Designing a nanobody against antibiotic biosynthesis monooxygenase

A surface that mixes oily side chains with charged ones poses a chemical problem: a binder has to cover the former without stranding the latter away from water. The target here, antibiotic biosynthesis monooxygenase from Enterobacterales, presents such a mixture on its helices and strands. Every structure and every verdict on binding below comes from computation, not measurement.

Target sequence: MSEIKVVALIKAMPEHRAAVDKAVRAMVAPSRSEPGCIQYDLHEEQGHPGAFVFIERWTSEQALKEHMAMSYHDAFLAELEGKLVSLEVKKLTQL

Starting nanobody: QVQLQESGGGLVQPGGSLRLSCAASGRIHSTYAYSWFRQAPGKEREFVATASGILGRKFYADSVQGRFTVSRDNAKNTVYLQMNSLKPEDTAVYYCAIGLGYFGEVLAAYWGQGTQVTVSS

Backbone model:
Amino acid sequence: MSEIKVVALIKAMPEHRAAVDKAVRAMVAPSRSEPGCIQYDLHEEQGHPGAFVFIERWTSEQALKEHMAMSYHDAFLAELEGKLVSLEVKKLTQL
Amino acid sequence: QVQLQESGGGLVQPGGSLRLSCAASGRIHSTYAYSWFRQAPGKEREFVATASGILGRKFYADSVQGRFTVSRDNAKNTVYLQMNSLKPEDTAVYYCAIGLGYFGEVLAAYWGQGTQVTVSS
């Protein structure tokens, strides 16, 4: 069984940077408490305020689906609505 | 919990048109993308089109560019795929999916059950 590895890249609109910063930080503790979460680490790209990166590992596809179904994930997406320049979510295969 | 229902499939002659619909039965955040995929018999499921929730961006597979148009009606929680100039190679089960991502990747997707499109003389 292979872990699911994810990189999420979130770029805030400049005028919404503080709100997005708060929202992405709020995701860390509850995500890490999920039984299927192996890694959930928040970063900001060096030299690029408001460009956030999550590096994530999950035990299974089902674990990732459960994470995305959580009420706090729902609230997170609602908080981000209309505040982003871009959102990219990539599932990765290790070579 | 979101449930997706596709409709609008059918039999059509080459060169014809169909419009597929995908209705969602739950709240969909604007950051989610609606995507269309298709699977022909004996082949892997392939990406067709995406209507992103961010900046209104739309993306298409090369094989359908210029012939298919994706659109969304947020008030009705519905996405559409207008398929023009249909070819026999477009014959497949078409699936609606909702999730995060673009360029044909839909993470943690909700998937519909599919609607058959058959392009034949």
């Amino acid at each position: 069984m292979s872990e699911i590895k994810v990189v999420a890249l979130i770029k805030a609109m400049p005028e919404h940077r503080a709100a997005v910063d708060k929202a992405v930080r709020a995701m860390v503790a509850p995500s890490r408490s999920e039984p299927g979460c192996i890694q959930y680490d928040l970063h900001e790209e060096q030299g690029h305020p408001g460009a956030f990166v999550f590096i994530e590992r999950w035990t299974s596809e089902q674990a990732l689906k459960e994470h995305m179904a959580m009420s706090y994930h729902d609230a997170f997406l609602a908080e981000l609505e209309g505040k982003l320049v871009s959102l990219e979510v990539k599932k990765l295969t290790q070579l | 919990q979101v449930q997706l229902q596709e409709s609008g499939g059918g039999l059509v002659q080459p060169g014809g048109s169909l419009r597929l619909s995908c209705a969602a039965s739950g709240r969909i955040h604007s950051t989610y993308a609606y995507s269309w995929f298709r699977q022909a018999p004996g082949k892997e499921r392939e990406f067709v089109a995406t209507a992103s929730g961010i900046l209104g961006r739309k993306f298409y597979a090369d094989s359908v560019q210029g012939r298919f148009t994706v659109s969304r009606d947020n008030a009705k929680n519905t996405v559409y795929l207008q398929m023009n100039s249909l070819k026999p190679e477009d014959t497949a089960v078409y699936y609606c999916a909702i999730g995060l991502g673009y360029f044909g990747e839909v993470l943690a997707a909700y998937w519909g059950q599919g609607t058959q499109v058959t392009v034949s003389s």

Residues are numbered sequentially along each chain, not by an antibody scheme. The starting design, which has no reliably modelled position on the target, is the first running best.

1. Would you expect Ile54→Gly, in the binder's CDR2 loop, to improve, impair or maintain binding? The isoleucine has no established contacts. Predicted binding declines, and the placement stays uncertain. Glycine may cost oily surface or loosen the loop.

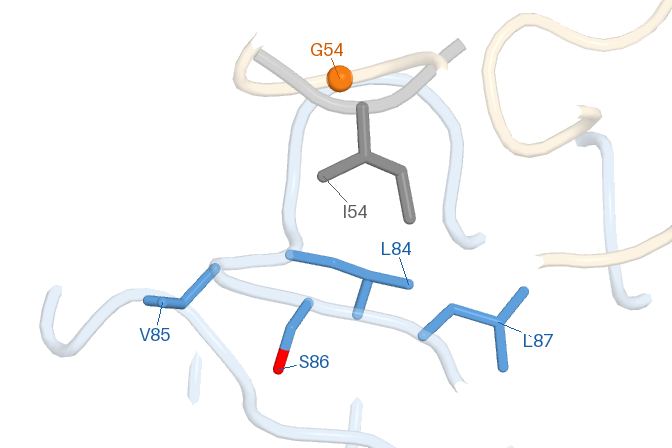
Ile54→Gly near target Leu84 to Leu87, with the old side chain gray, the new one orange and target residues blue. Dashes in these pictures mark polar contacts in a single prediction; some don't hold up in repeat predictions, and the text doesn't count them.

2. Are Ile54→Ser and Arg57→Tyr in CDR2, with Leu107→Thr in CDR3, likely to strengthen binding? None of the old residues has a known partner. No, they probably weaken it. No dependable pose emerges, and the loss cannot be assigned to one replacement.

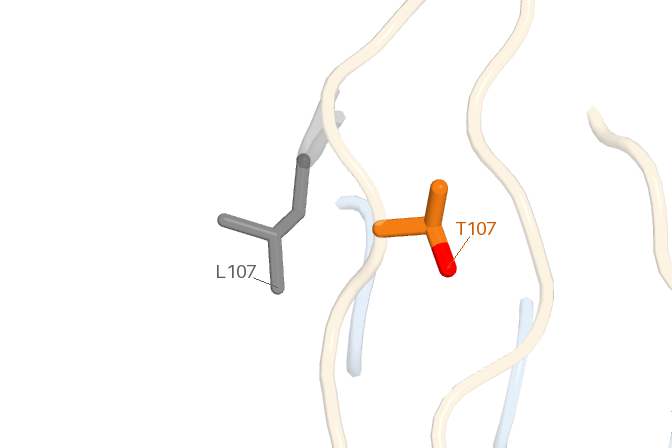
Leu107→Thr, with the old binder overlaid on the new pose and no target residue near enough to draw.

3. Compared with the running best, does a version with Ser30→Asn and Tyr32→Asp in CDR1, plus Ile54→Phe, bind better? The original contacts are again unknown. No, predicted binding falls. The arrangement remains unresolved, so contacts offer no explanation.

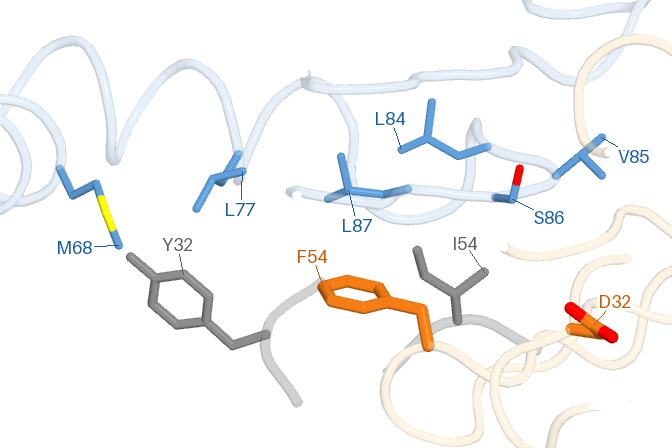
Ile54→Phe and Tyr32→Asp near target Met68, Leu77 and Leu84 to Leu87.

4. Does Leu107→Phe improve, impair or maintain binding? This CDR3 leucine has no settled neighbors on the target. It likely impairs it. The larger ring brings no trustworthy pose, leaving the cause open.

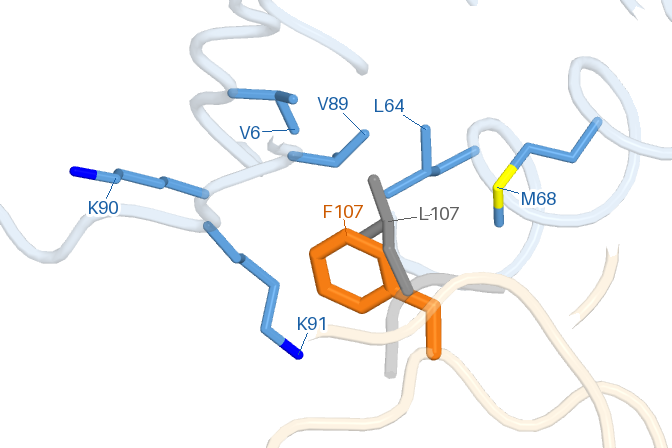
Leu107→Phe near target Val6, Leu64, Met68 and Val89 to Lys91.

5. Is the combination of Arg57→Lys with Tyr102→His and Leu107→Ala, both in CDR3, likely to strengthen binding? All three start without defined contacts. No, it is probably neutral. A pose does appear: Lys57 hydrogen-bonds to the backbone of target Val85, His102 rests on Glu88, and Ala107 meets Met68 and Val89. These contacts bring no clear gain, so the running best stays.

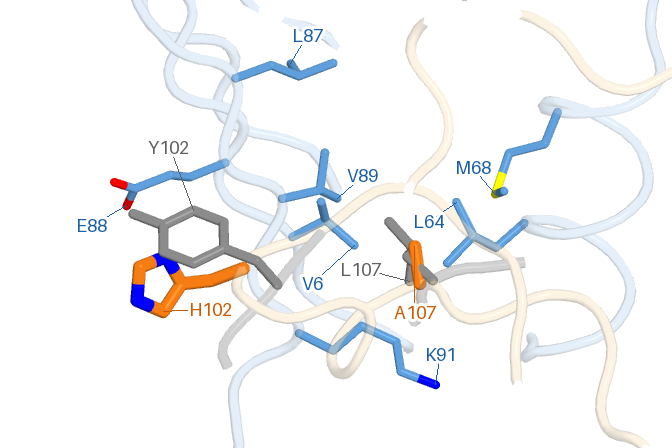
Leu107→Ala and Tyr102→His near target Met68, Glu88 and Val89.

6. Does binding improve on the running best with Arg27→His in CDR1 and Ile54→Thr? Neither original has an identifiable partner. No, computed binding declines, without a credible pose. Every variant lacking Ile54 has fared worse, hinting that it is useful, though only the glycine isolates that position.

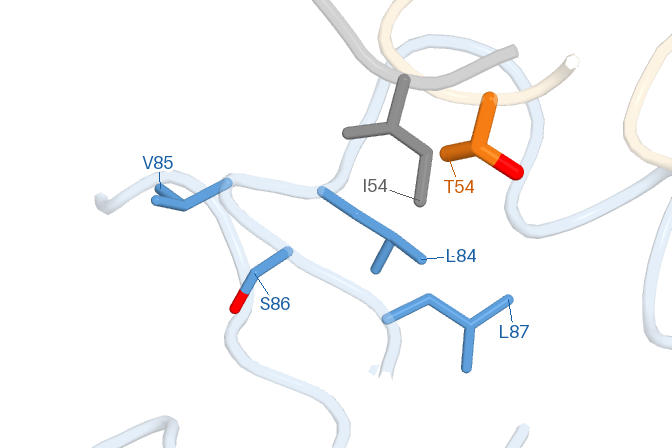
Ile54→Thr near target Leu84 to Leu87.

7. What does Leu100→Phe, in CDR3, do to binding? The leucine's contacts are undetermined. It likely impairs it. The ring may be too bulky here, but the model is too uncertain to show a clash.

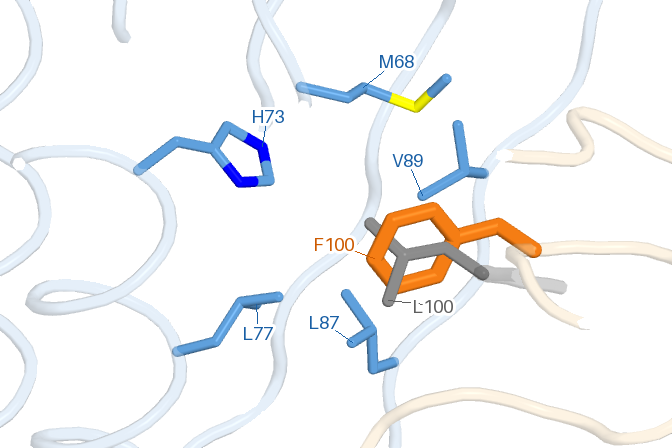
Leu100→Phe near target Met68, His73, Leu77, Leu87 and Val89.

8. Are Leu55→Val in CDR2, with Tyr102→Thr and Glu105→Ile in CDR3, likely to strengthen binding? No contacts are established for the old residues. No, they probably weaken it. The binder still has no clear placement, and the three effects cannot be separated.

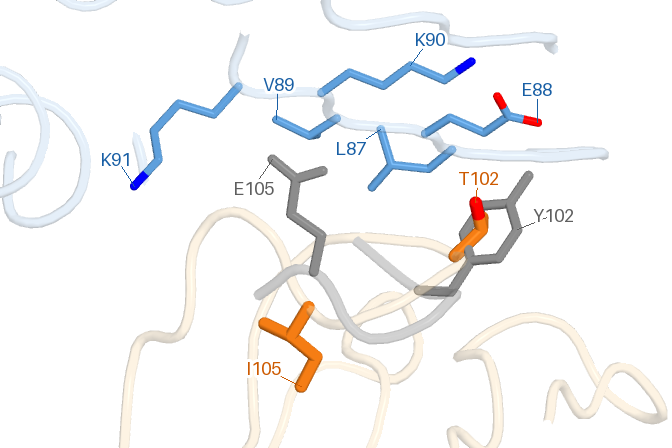
Glu105→Ile and Tyr102→Thr near target Leu87 to Lys91.

9. Does the Arg57→Ile version bind better than the running best? The arginine has no dependable partner. No, predicted binding drops. Removing the charge may matter, but no reliable contacts support that idea.

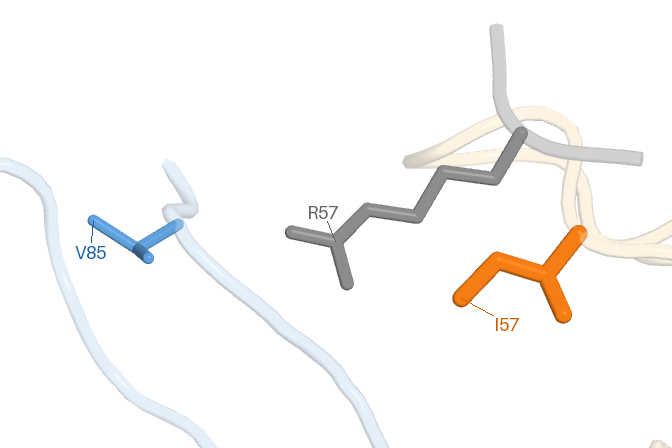
Arg57→Ile near target Val85.

10. Do Thr31→Phe, in CDR1, and Arg57→Tyr improve, impair or maintain binding? Neither old side chain has a defined contact. They likely improve it, and this design becomes the running best. Phe31 nestles among target Leu77, Leu80, Leu84 and Leu87, whereas Tyr57 only grazes Glu88. Burying a ring among leucines is the plausible source of the gain, although neither replacement is tested alone.

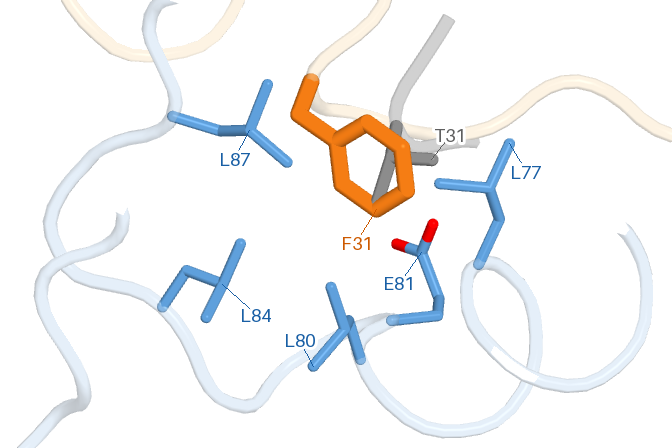
Thr31→Phe near target Leu77, Leu80, Glu81, Leu84 and Leu87.

11. Is Tyr102→Arg likely to strengthen binding? In the running best, the tyrosine lies against target Glu88 and hydrogen-bonds to it. No, it probably weakens it greatly, and the pose becomes unreliable. Arginine might have paired with the glutamate; repulsion from nearby target Lys90 and Lys91 is one guess at why it does not help.

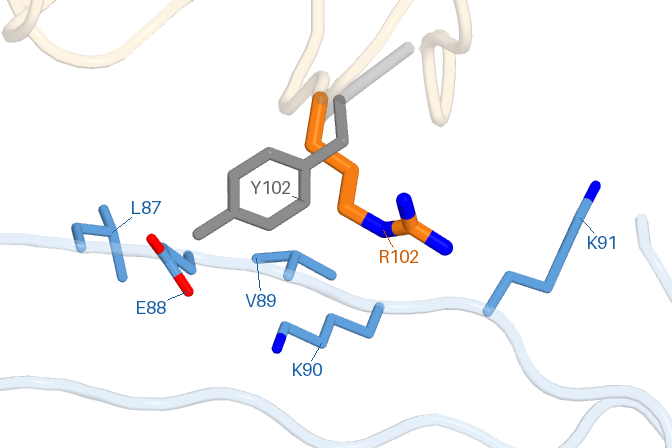
Tyr102→Arg near target Leu87 to Lys91.

12. Against the running best, does His29→Tyr in CDR1 improve binding? The histidine contacts target Leu77 and Ala78 and hydrogen-bonds to Glu81. Yes, predicted binding rises, and the replacement is kept. Tyr29 lies against all three and, in place of the Glu81 bond, hydrogen-bonds to both the side chain and backbone of Asp74. Its longer reach and hydroxyl tip seem to suit this partly oily, partly acidic helix.

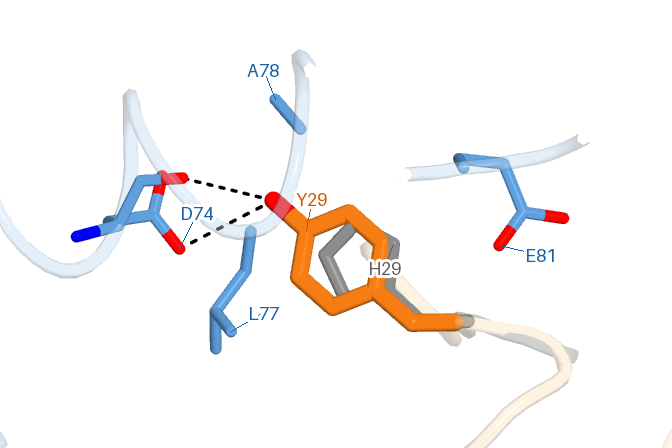
His29→Tyr near target Asp74, Leu77, Ala78 and Glu81.

13. How do Ser30→Ile, Tyr57→Phe and Tyr102→Ile together affect binding? Ser30 hydrogen-bonds to target Glu81 through backbone and side chain, Tyr57 skims Glu88, and Tyr102 now has no steady partner. They likely impair it severely. Ile30 keeps the backbone bond but sets hydrocarbon against Glu81, while Phe57 and Ile102 merely brush Glu88 and Val89, respectively. Depriving the glutamate of the serine hydroxyl is a reasonable suspect, though not an isolated one.

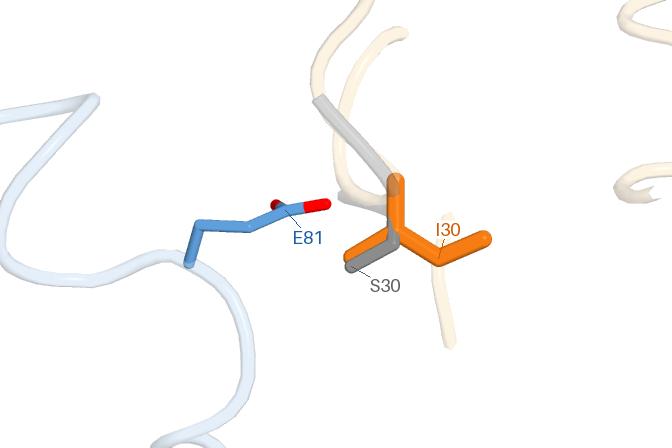
Ser30→Ile beside target Glu81.

14. Is Tyr102→Leu likely to strengthen binding? The tyrosine still makes no lasting contact with the target. No, it is probably neutral, and the running best stands. Leucine finds no steady partner either, and binder Glu105 loses its contact and salt bridge with target Lys91. Neither the tyrosine nor that bridge appears essential here.

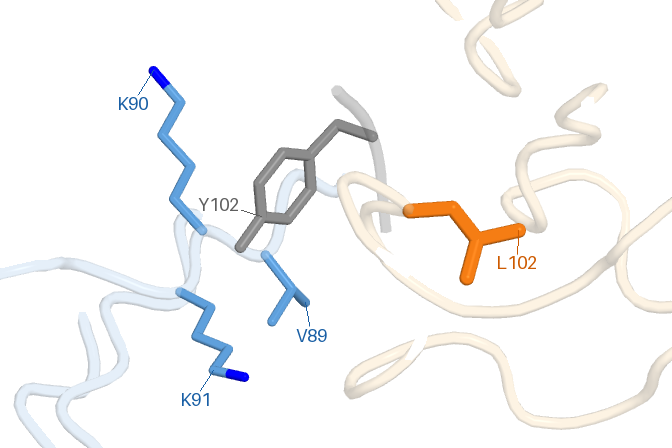
Tyr102→Leu near target Val89, Lys90 and Lys91.

15. Does a version with Leu55→Glu, Tyr57→Arg and, in CDR3, Gly104→Asp bind better than the running best? Leu55 rests on target Ser86 and Glu88, Tyr57 just reaches Glu88, and Gly104 has no regular contact. Yes, computed binding improves, and all three are carried forward. The restored Arg57 forms a salt bridge with Glu88, and Asp104 forms one with Lys91, which binder Glu105 releases. Glu55 still touches Ser86. Binder Val106 gains contact with target Glu61 and Leu64, while binder Ala108 leaves Met68. The gains apparently outweigh two like-charge approaches, Glu55 to Glu88 and Asp104 to Glu61, but no single replacement can take the credit.

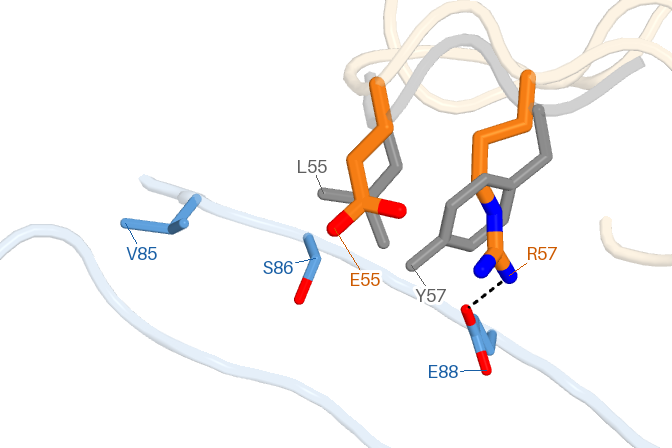
Leu55→Glu and Tyr57→Arg near target Val85, Ser86 and Glu88.

16. Would you expect Leu100→Gly to improve, impair or maintain binding? The leucine sits against target Leu77 and Val89. It likely impairs it. Gly100 makes a backbone-to-backbone hydrogen bond with Val89, and binder Tyr102 returns to Glu88, but these apparently cannot repay the lost oily contact. Since phenylalanine also fared worse, a medium-sized side chain may fit best.

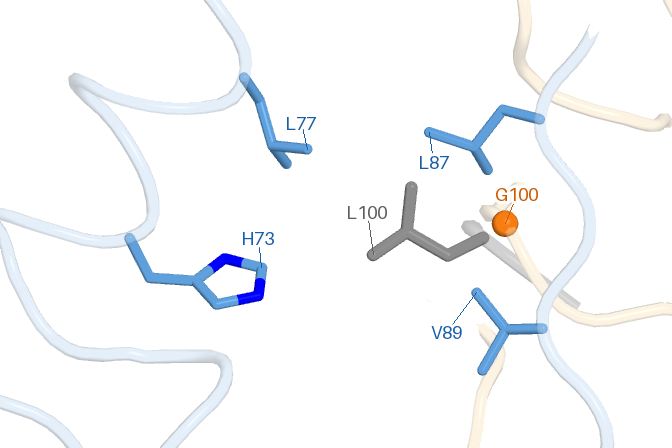
Leu100→Gly near target His73, Leu77, Leu87 and Val89.

17. Is Leu107→Phe likely to strengthen binding in the present running best? The leucine now touches target Met68 and Val89. Yes, likely, and it is kept. The ring retains both contacts and adds Val6, Leu64, Lys90 and Lys91, seemingly filling the space between helix and strands more fully. The same replacement fared worse in trial 4, which suggests that it pays only once other contacts hold the binder in place.

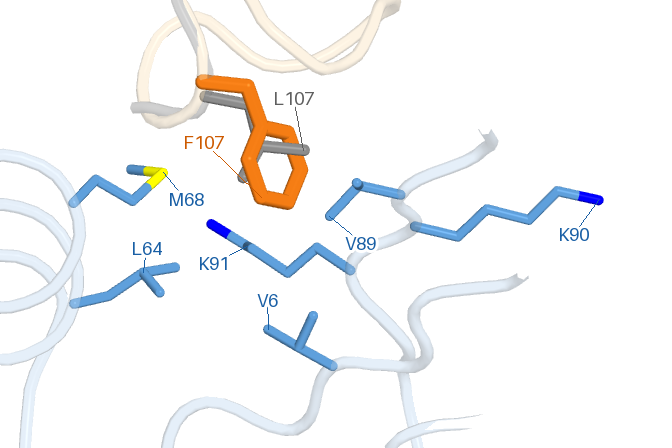
Leu107→Phe near target Val6, Leu64, Met68 and Val89 to Lys91.

The design from trial 17 is the overall best, with a confidently modelled interface and far better predicted binding than the start. It carries His29→Tyr, Thr31→Phe, Leu55→Glu, Gly104→Asp and Leu107→Phe, with position 57 back at arginine.

Final nanobody: QVQLQESGGGLVQPGGSLRLSCAASGRIYSFYAYSWFRQAPGKEREFVATASGIEGRKFYADSVQGRFTVSRDNAKNTVYLQMNSLKPEDTAVYYCAIGLGYFDEVFAAYWGQGTQVTVSS

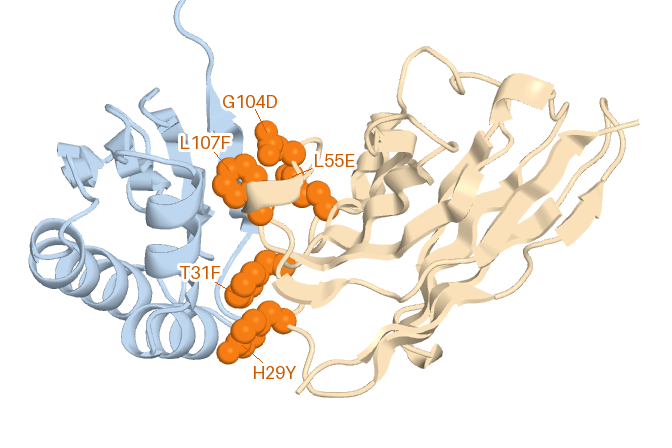
The final complex, with the target pale blue, the binder pale orange and side chains that differ from the start as orange spheres.

The predictions favor aromatic rings in two oily patches: binder Phe31 among target Leu77, Leu80, Leu84 and Leu87, and, once the pose is established, binder Phe107 against Val6, Leu64, Met68 and Val89. Aliphatic side chains support them, with binder Ile54 along target Leu84 to Ser86, Leu100 on Leu77 and Leu87, and Val106 on Glu61, Leu64 and Lys65.

At the polar rim, the models favor hydroxyls at binder Tyr29 and Ser30, facing target Asp74 and Glu81, and complementary charges at binder Arg57 and Asp104, facing Glu88 and Lys91. They argue against glycine at 54 or 100, arginine at 102 and, less certainly, a ring at 100 or an oily side chain at 30.